The target was a bacterial type III effector.

Target sequence: MSAIRTPSALIQQLNLGPVTFSEVIATIEAHYHFTPTAFSNGQQTNEAGQNNGSCKIFAFAKLHGLDTQATLNAFGDFYTQDVLGHPDATDHQNIRQFMQQGWSGIRFNGKALQEKAQ

Starting binder sequence: QVERIANMTPAQRRQRRREVRAKLRRLYKVWGKLGMSKKQRDYPYRYLLQQAEREEREGVALARRRRRQQQ

Modelled complex:
Amino acid sequence: MSAIRTPSALIQQLNLGPVTFSEVIATIEAHYHFTPTAFSNGQQTNEAGQNNGSCKIFAFAKLHGLDTQATLNAFGDFYTQDVLGHPDATDHQNIRQFMQQGWSGIRFNGKALQEKAQ
Amino acid sequence: QVERIANMTPAQRRQRRREVRAKLRRLYKVWGKLGMSKKQRDYPYRYLLQQAEREEREGVALARRRRRQQQ
Repeated sequence: MSAIRTPSALIQQLNLGPVTFSEVIATIEAHYHFTPTAFSNGQQTNEAGQNNGSCKIFAFAKLHGLDTQATLNAFGDFYTQDVLGHPDATDHQNIRQFMQQGWSGIRFNGKALQEKAQ
Repeated sequence: QVERIANMTPAQRRQRRREVRAKLRRLYKVWGKLGMSKKQRDYPYRYLLQQAEREEREGVALARRRRRQQQ
């Protein structure tokens, strides 16, 4: 697979299916300044600095209007293997809560991502 | 998975297919009990099934390539 180099290419791939978590994070970090930001996700409360990968993914997905499935695809194998394959486990609560609540359960307490200047 | 499948006999691949499908059917029911709607379950079910099928195709292709290289 060709490297995902832009937010628009990442969005296109996420709409088709799961993308490797590290590639998603690398693309976001290359194009946005990240500020650790508190957010709630169903029953999961995330303080600023906690679960920064989830923070980045949900902020990116919210900024670009991704649906629930495209957003879940951004978690790669954490979603497809750890969560889907082990429905009785309690790891990855941000993914598990988002599967149950979708966007209605997400609330950010600030702006986590600011697009980098060209 | 691809490497492991390449080393399987056809009978072992058939058994793997049956086990994968049985596991996915069980997961689908569990996802429903956790409150996922049919729409929420159908996509991941199809994705995981297609992934298992792709892995088998790649494993068979690897096995065929290794046989050609040994000739």

All structures and outcomes described here are computed predictions, and none was verified by experiment.

## Mutant 1: W31D and P44V

Binder residues Trp31 in helix 2 and Pro44 in helix 3 both rested against target Leu84, and Trp31 also hydrogen-bonded to its backbone. With W31D and P44V on the binder, predicted binding fell, and the starting design was retained. The mutant could not be placed reliably on the target. Exchanging a large aromatic ring for a small charged group was a plausible cause, although the mutations were not separated.

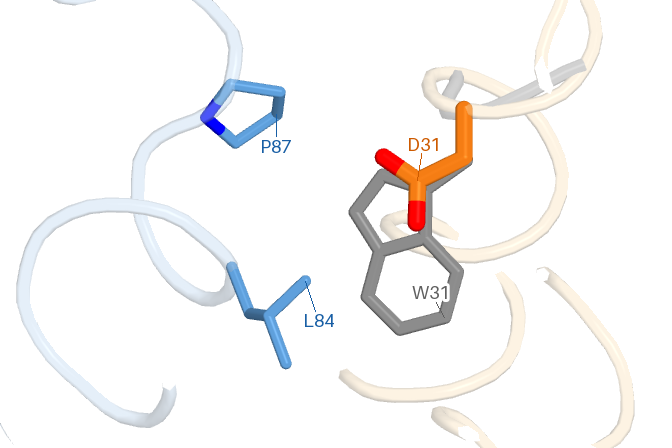
W31D near target Leu84 and Pro87, with the mutant laid onto the earlier design's pose; the old side chain is gray, the new one orange and target residues blue. These views use one predicted model apiece and draw its polar contacts as dashes; the discussion ignores those that don't recur across predictions.

## Mutant 2: Y47L

Tyr47, in binder helix 3, lay against target Pro18 and Thr80. The Y47L mutant was expected to bind about as well as the starting design and was not adopted. Leucine kept the Pro18 contact, and binder Leu48 took over at Thr80, perhaps compensating for the missing ring. Hydrogen bonds to target Met99 and Gln100 disappeared without evident cost.

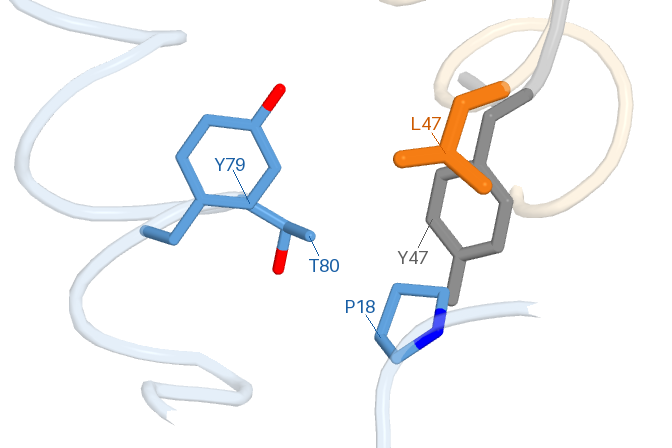
Y47L beside target Pro18, Tyr79 and Thr80.

## Mutant 3: K23R and Y43F

Lys23 in binder helix 2 had no lasting contact with the target, while Tyr43 in helix 3 touched target Gln69. Together, K23R and Y43F improved predicted affinity, and both were carried forward. Arg23 formed a hydrogen bond to the backbone of target Gly85, and Phe43 still met Gln69. Arginine's longer reach may have helped, as may the removal of a hydroxyl that is costly to bury, but neither was tested alone.

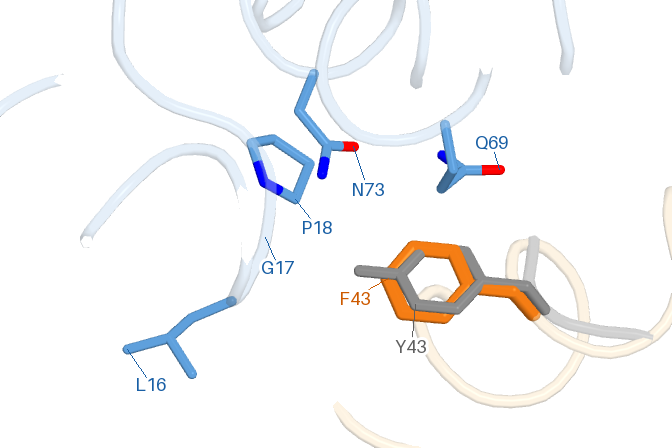
Y43F among target Leu16, Gly17, Pro18, Gln69 and Asn73.

## Mutant 4: L34I

Leu34, in binder helix 2, sat against target Pro87. When L34I was evaluated, the binder was predicted to bind more strongly than the best design so far, and the mutation was kept. Ile34 only grazed target Pro87, Asp88 and Gln100, so the contacts did not explain the gain.

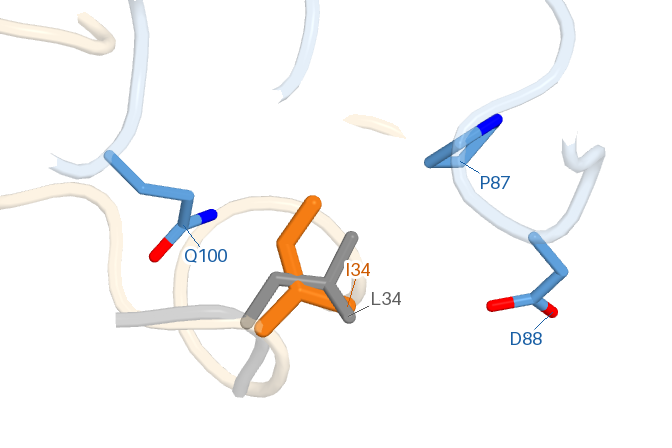
L34I beside target Pro87, Asp88 and Gln100.

## Mutant 5: W31F

Binder Trp31 now lay against target Leu84 and Pro87, still hydrogen-bonded to the Leu84 backbone. Given W31F, the binder was expected to bind far worse, so tryptophan stayed. No dependable binding arrangement emerged. Phenylalanine is smaller and lacks the indole NH, which suggested that this site needed tryptophan's hydrogen bond, its broad surface or both.

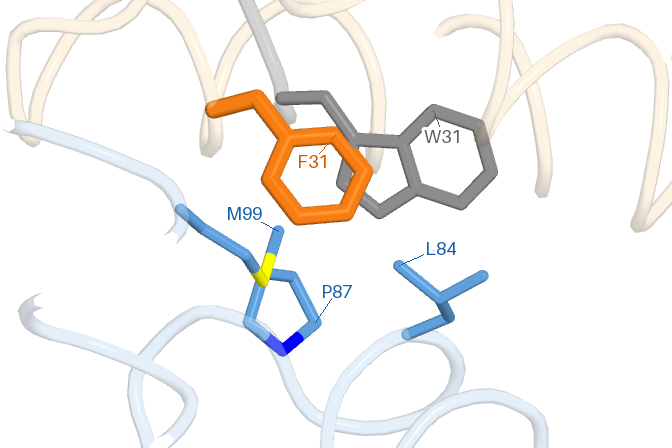
W31F with target Leu84, Pro87 and Met99.

## Mutant 6: K29P and I34M

In binder helix 2, Lys29 made no persistent target contact, and Ile34 brushed target Pro87, Asp88 and Gln100. For the mutant carrying K29P and I34M, the computed strength of binding shrank, and both mutations were dropped. Met34 reached target Pro87 and Met99, while Pro29 remained unengaged. Elsewhere, binder Leu27 lost target Gly85, binder Trp31 lost Pro87, and binder Gln40 lost its hydrogen bond to Met99. Proline may have distorted the helix, though methionine could also have been responsible.

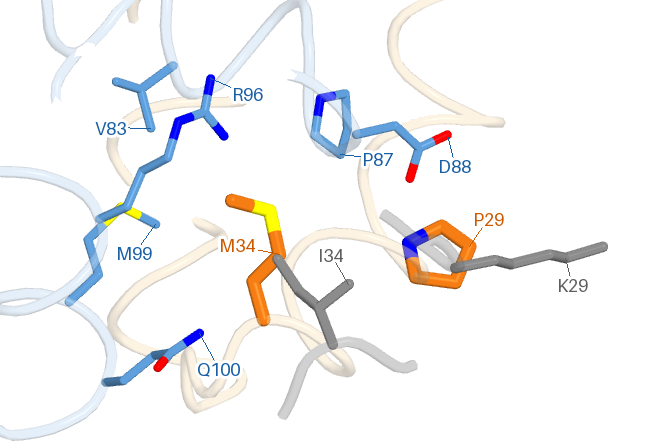
I34M and K29P, with target residues including Pro87, Asp88, Met99 and Gln100.

## Mutant 7: V30A

Val30 of binder helix 2 touched target Pro87. With V30A on the binder, modelled binding rose, and this mutant became the best design so far. Alanine preserved the Pro87 contact, although a hydrogen bond between binder Gln51 and target Gln81 was lost. A methyl group apparently sufficed here, and alanine's greater preference for helices may have steadied this segment.

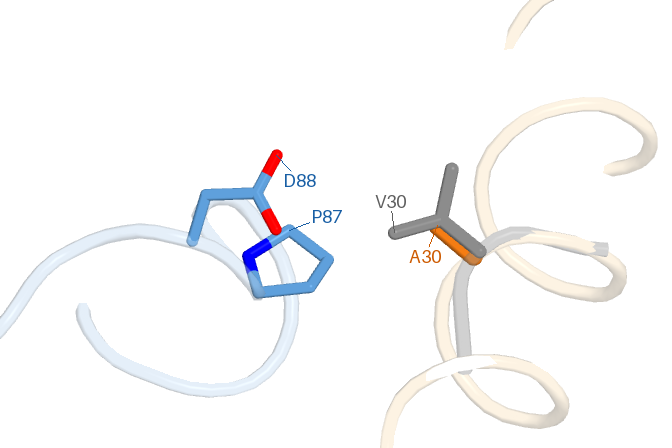
V30A next to target Pro87 and Asp88.

## Mutant 8: Q51S

Gln51, in binder helix 3, made only glancing contact with target Gln81. The Q51S mutant was predicted to bind much as the best design so far did, and glutamine was retained. The shorter serine had no regular partner on the target, implying that the contact with Gln81 had contributed little.

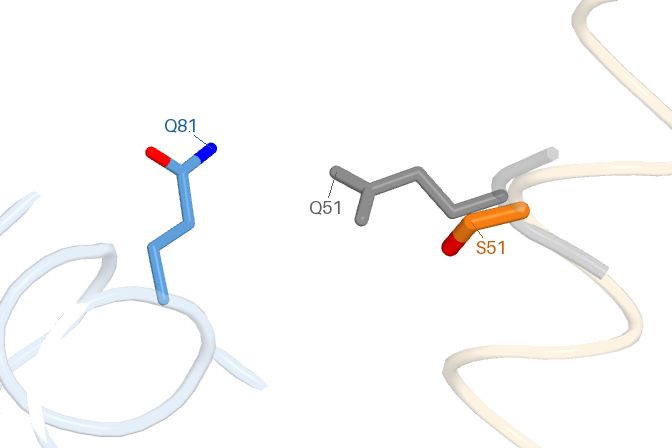
Q51S and target Gln81.

## Mutant 9: Q40Y

Gln40, in binder helix 3, hydrogen-bonded to the backbone of target Met99. Q40Y greatly weakened predicted affinity and was discarded. Tyr40 lay against target Thr68 and Leu72 but no longer engaged Met99. A bulky, rigid ring probably fitted poorly where a slender, flexible side chain had reached that residue.

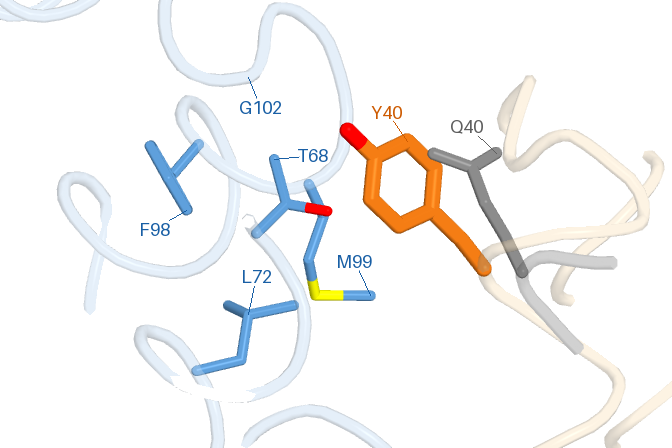
Q40Y amid target Thr68, Leu72, Phe98, Met99 and Gly102.

## Mutant 10: I34Y

In the best design so far, binder Ile34 rested on target Pro87, and its backbone hydrogen-bonded to target Gln100. On evaluation, the I34Y binder was predicted to bind more weakly, so isoleucine remained. Tyr34 contacted target Pro87 and Asp88 but lacked the bond to Gln100. The larger ring may have held the end of helix 2 away from the target.

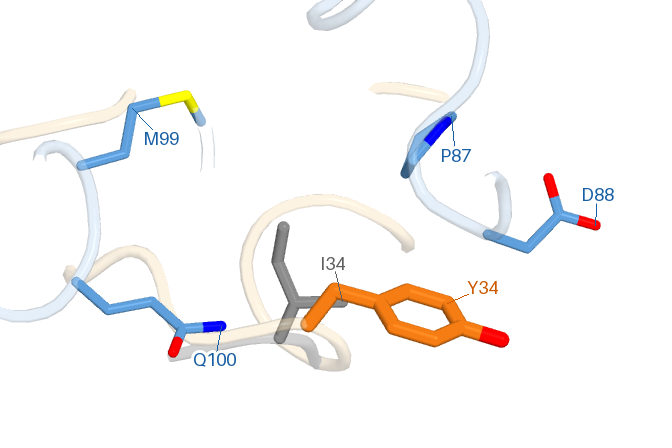
I34Y near target Pro87, Asp88, Met99 and Gln100.

## Mutant 11: G32A and Q40M

Gly32 in binder helix 2 had no stable target contact, whereas binder Gln40 bonded to the backbone of target Met99. Given G32A and Q40M, the binder was expected to bind about the same, and the pair was not taken forward. Ala32 also stayed clear of the target, and Met40 lay against target Thr68 and Met99. Nonpolar packing may have replaced the lost hydrogen bond, although opposing effects of the two mutations could not be excluded.

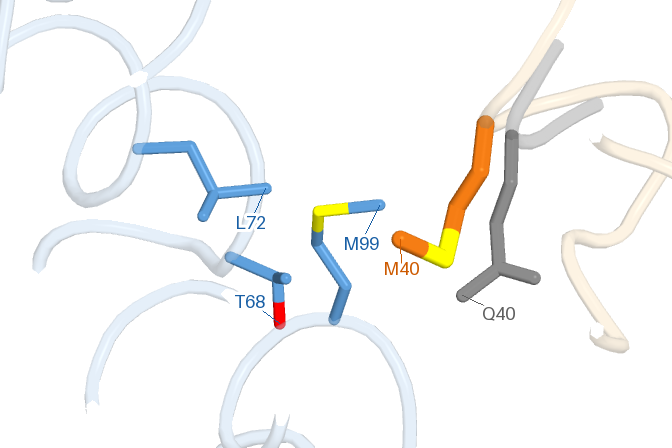
Q40M beside target Thr68, Leu72 and Met99.

## Mutant 12: L27Y and P44I

Leu27 in binder helix 2 covered target Gly85 and Pro87, and binder Pro44 met target Leu84. For the mutant combining L27Y and P44I, predicted binding strength shrank sharply, and neither mutation was kept. The binder's position on the target became uncertain. Both mutations added bulk near the same stretch of the target, so crowding was plausible, but it could not be assigned to either.

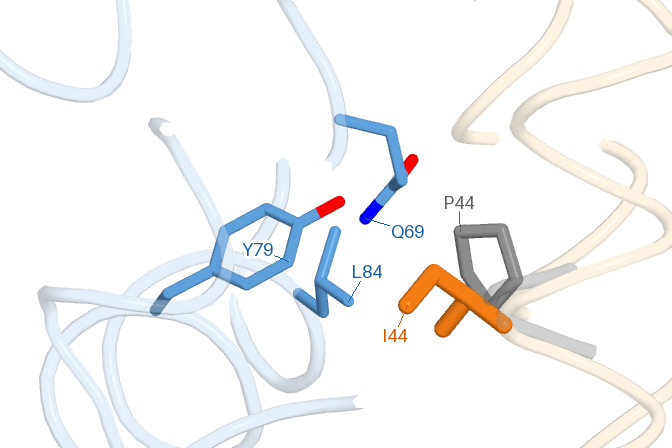
P44I with target Gln69, Tyr79 and Leu84.

## Mutant 13: P44G

P44G removed the proline ring through which this position of binder helix 3 touched target Leu84. With this mutation, modelled binding fell far below that of the best design so far, which was retained. Gly44 scarcely reached Leu84, and the binder shifted on the target. Glycine probably left a gap in the packing and made the helix more flexible.

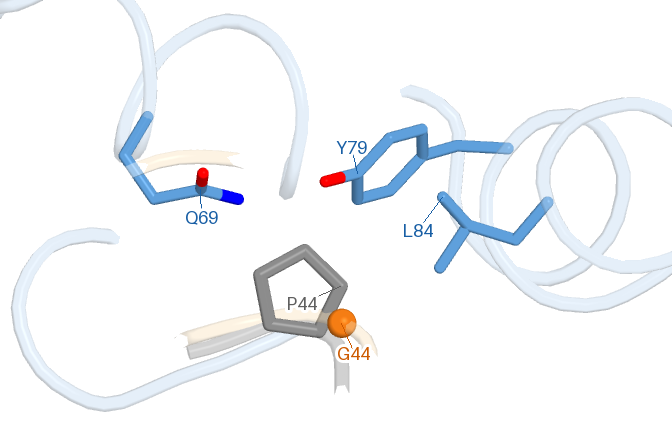
P44G near target Gln69, Tyr79 and Leu84.

## Mutant 14: Q40M and P44A

In binder helix 3, Gln40 bonded to the backbone of target Met99, and Pro44 leaned on target Leu84. The mutant with Q40M and P44A was expected to bind more avidly than the best design so far, and both mutations were adopted. Met40 settled against target Leu72 and Met99, Ala44 maintained the Leu84 contact, and binder Met36, in the preceding loop, also reached Leu84. Because Q40M had made little difference alongside G32A, the small, helix-favoring Ala44 may have mattered, but it was never tested alone and the gain belonged to the pair.

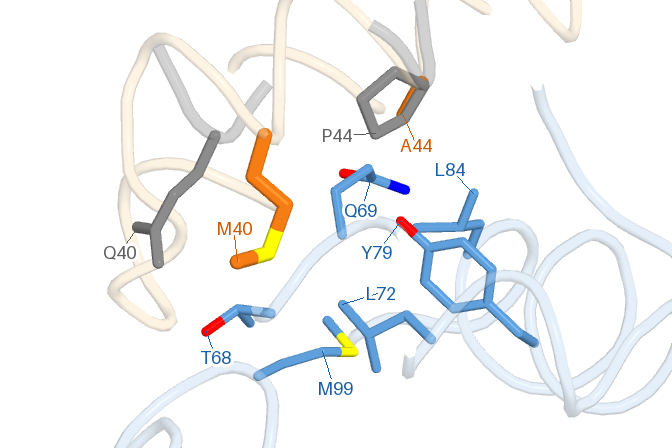
Q40M and P44A with target Thr68, Gln69, Leu72, Tyr79, Leu84 and Met99.

## Mutant 15: A44F

Binder Ala44 presented its methyl group to target Leu84. A44F weakened computed affinity, and alanine was kept. Phe44 touched target Pro18, Tyr79, Thr80 and Leu84, but binder Trp31 and Ile34 both lost target Pro87, and binder Met40 exchanged target Leu72 for Gln69. The ring seemed to act as a wedge, adding local contacts at the expense of the wider fit.

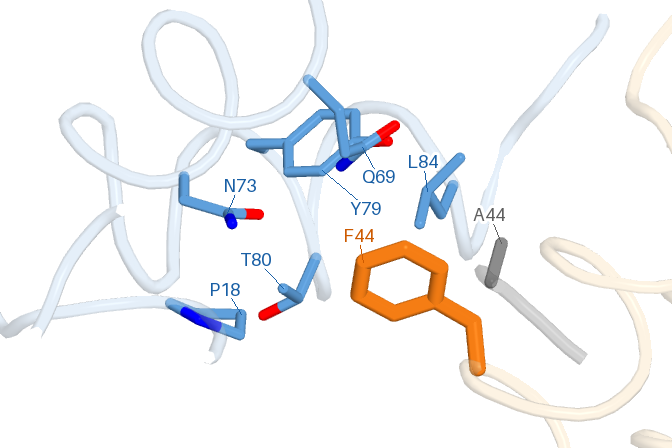
A44F among target Pro18, Gln69, Asn73, Tyr79, Thr80 and Leu84.

## Mutant 16: L27V

Leu27, in binder helix 2, spanned target Gly85 and Pro87. When L27V was evaluated, the binder was predicted to bind more weakly than the best design so far, and leucine was retained. Val27 held on to Pro87 but lost Gly85, probably because it was too short to cover both.

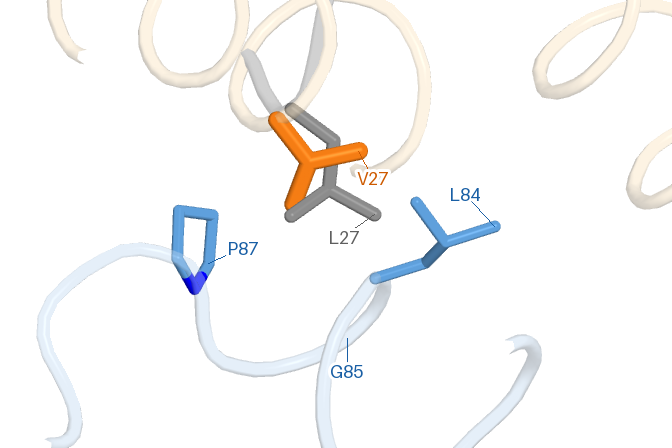
L27V beside target Leu84, Gly85 and Pro87.

## The final design and the preferences of the target

Mutant 14 was the best design overall. It carried K23R, V30A, L34I, Q40M, Y43F and P44A, had a confidently modelled interface, and was predicted to bind far better than the starting design.

Final binder sequence: QVERIANMTPAQRRQRRREVRARLRRLYKAWGKIGMSKKMRDFAYRYLLQQAEREEREGVALARRRRRQQQ

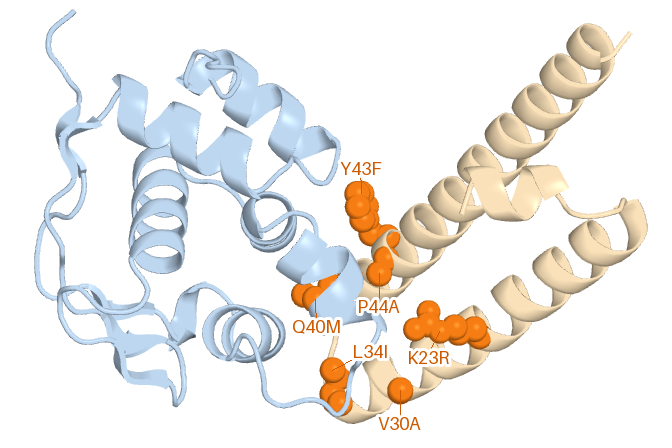
The final complex, with the target pale blue, the binder pale orange and side chains that differ from the start as orange spheres.

The predictions favored a largely nonpolar surface fitted closely around target Leu84, Gly85 and Pro87 and extending to Met99. In binder helix 2, they depended on Trp31, which combined broad packing with a hydrogen bond to the target backbone. They also favored the reach of leucine at position 27, a small alanine at 30 and isoleucine at 34. Arg23 added a bond to the backbone of target Gly85, though its benefit was seen only together with binder Phe43.

In binder helix 3, the preferred combination was a flexible methionine at 40, against target Leu72 and Met99, and alanine at 44, which joined binder Met36 and Leu48 around target Leu84. Binder Phe43 and Tyr47 covered target Pro18, although leucine served about equally at 47, and position 51 appeared to matter little.

The predictions disfavored replacing binder Trp31, even with phenylalanine, shortening Leu27, placing glycine at 44, or introducing aromatic rings at 34, 40 or 44. Proline within helix 2 was also suspect, although it was not tested alone. Side chains that preserved the fit of their neighbors generally fared better than larger ones that merely touched more of the target.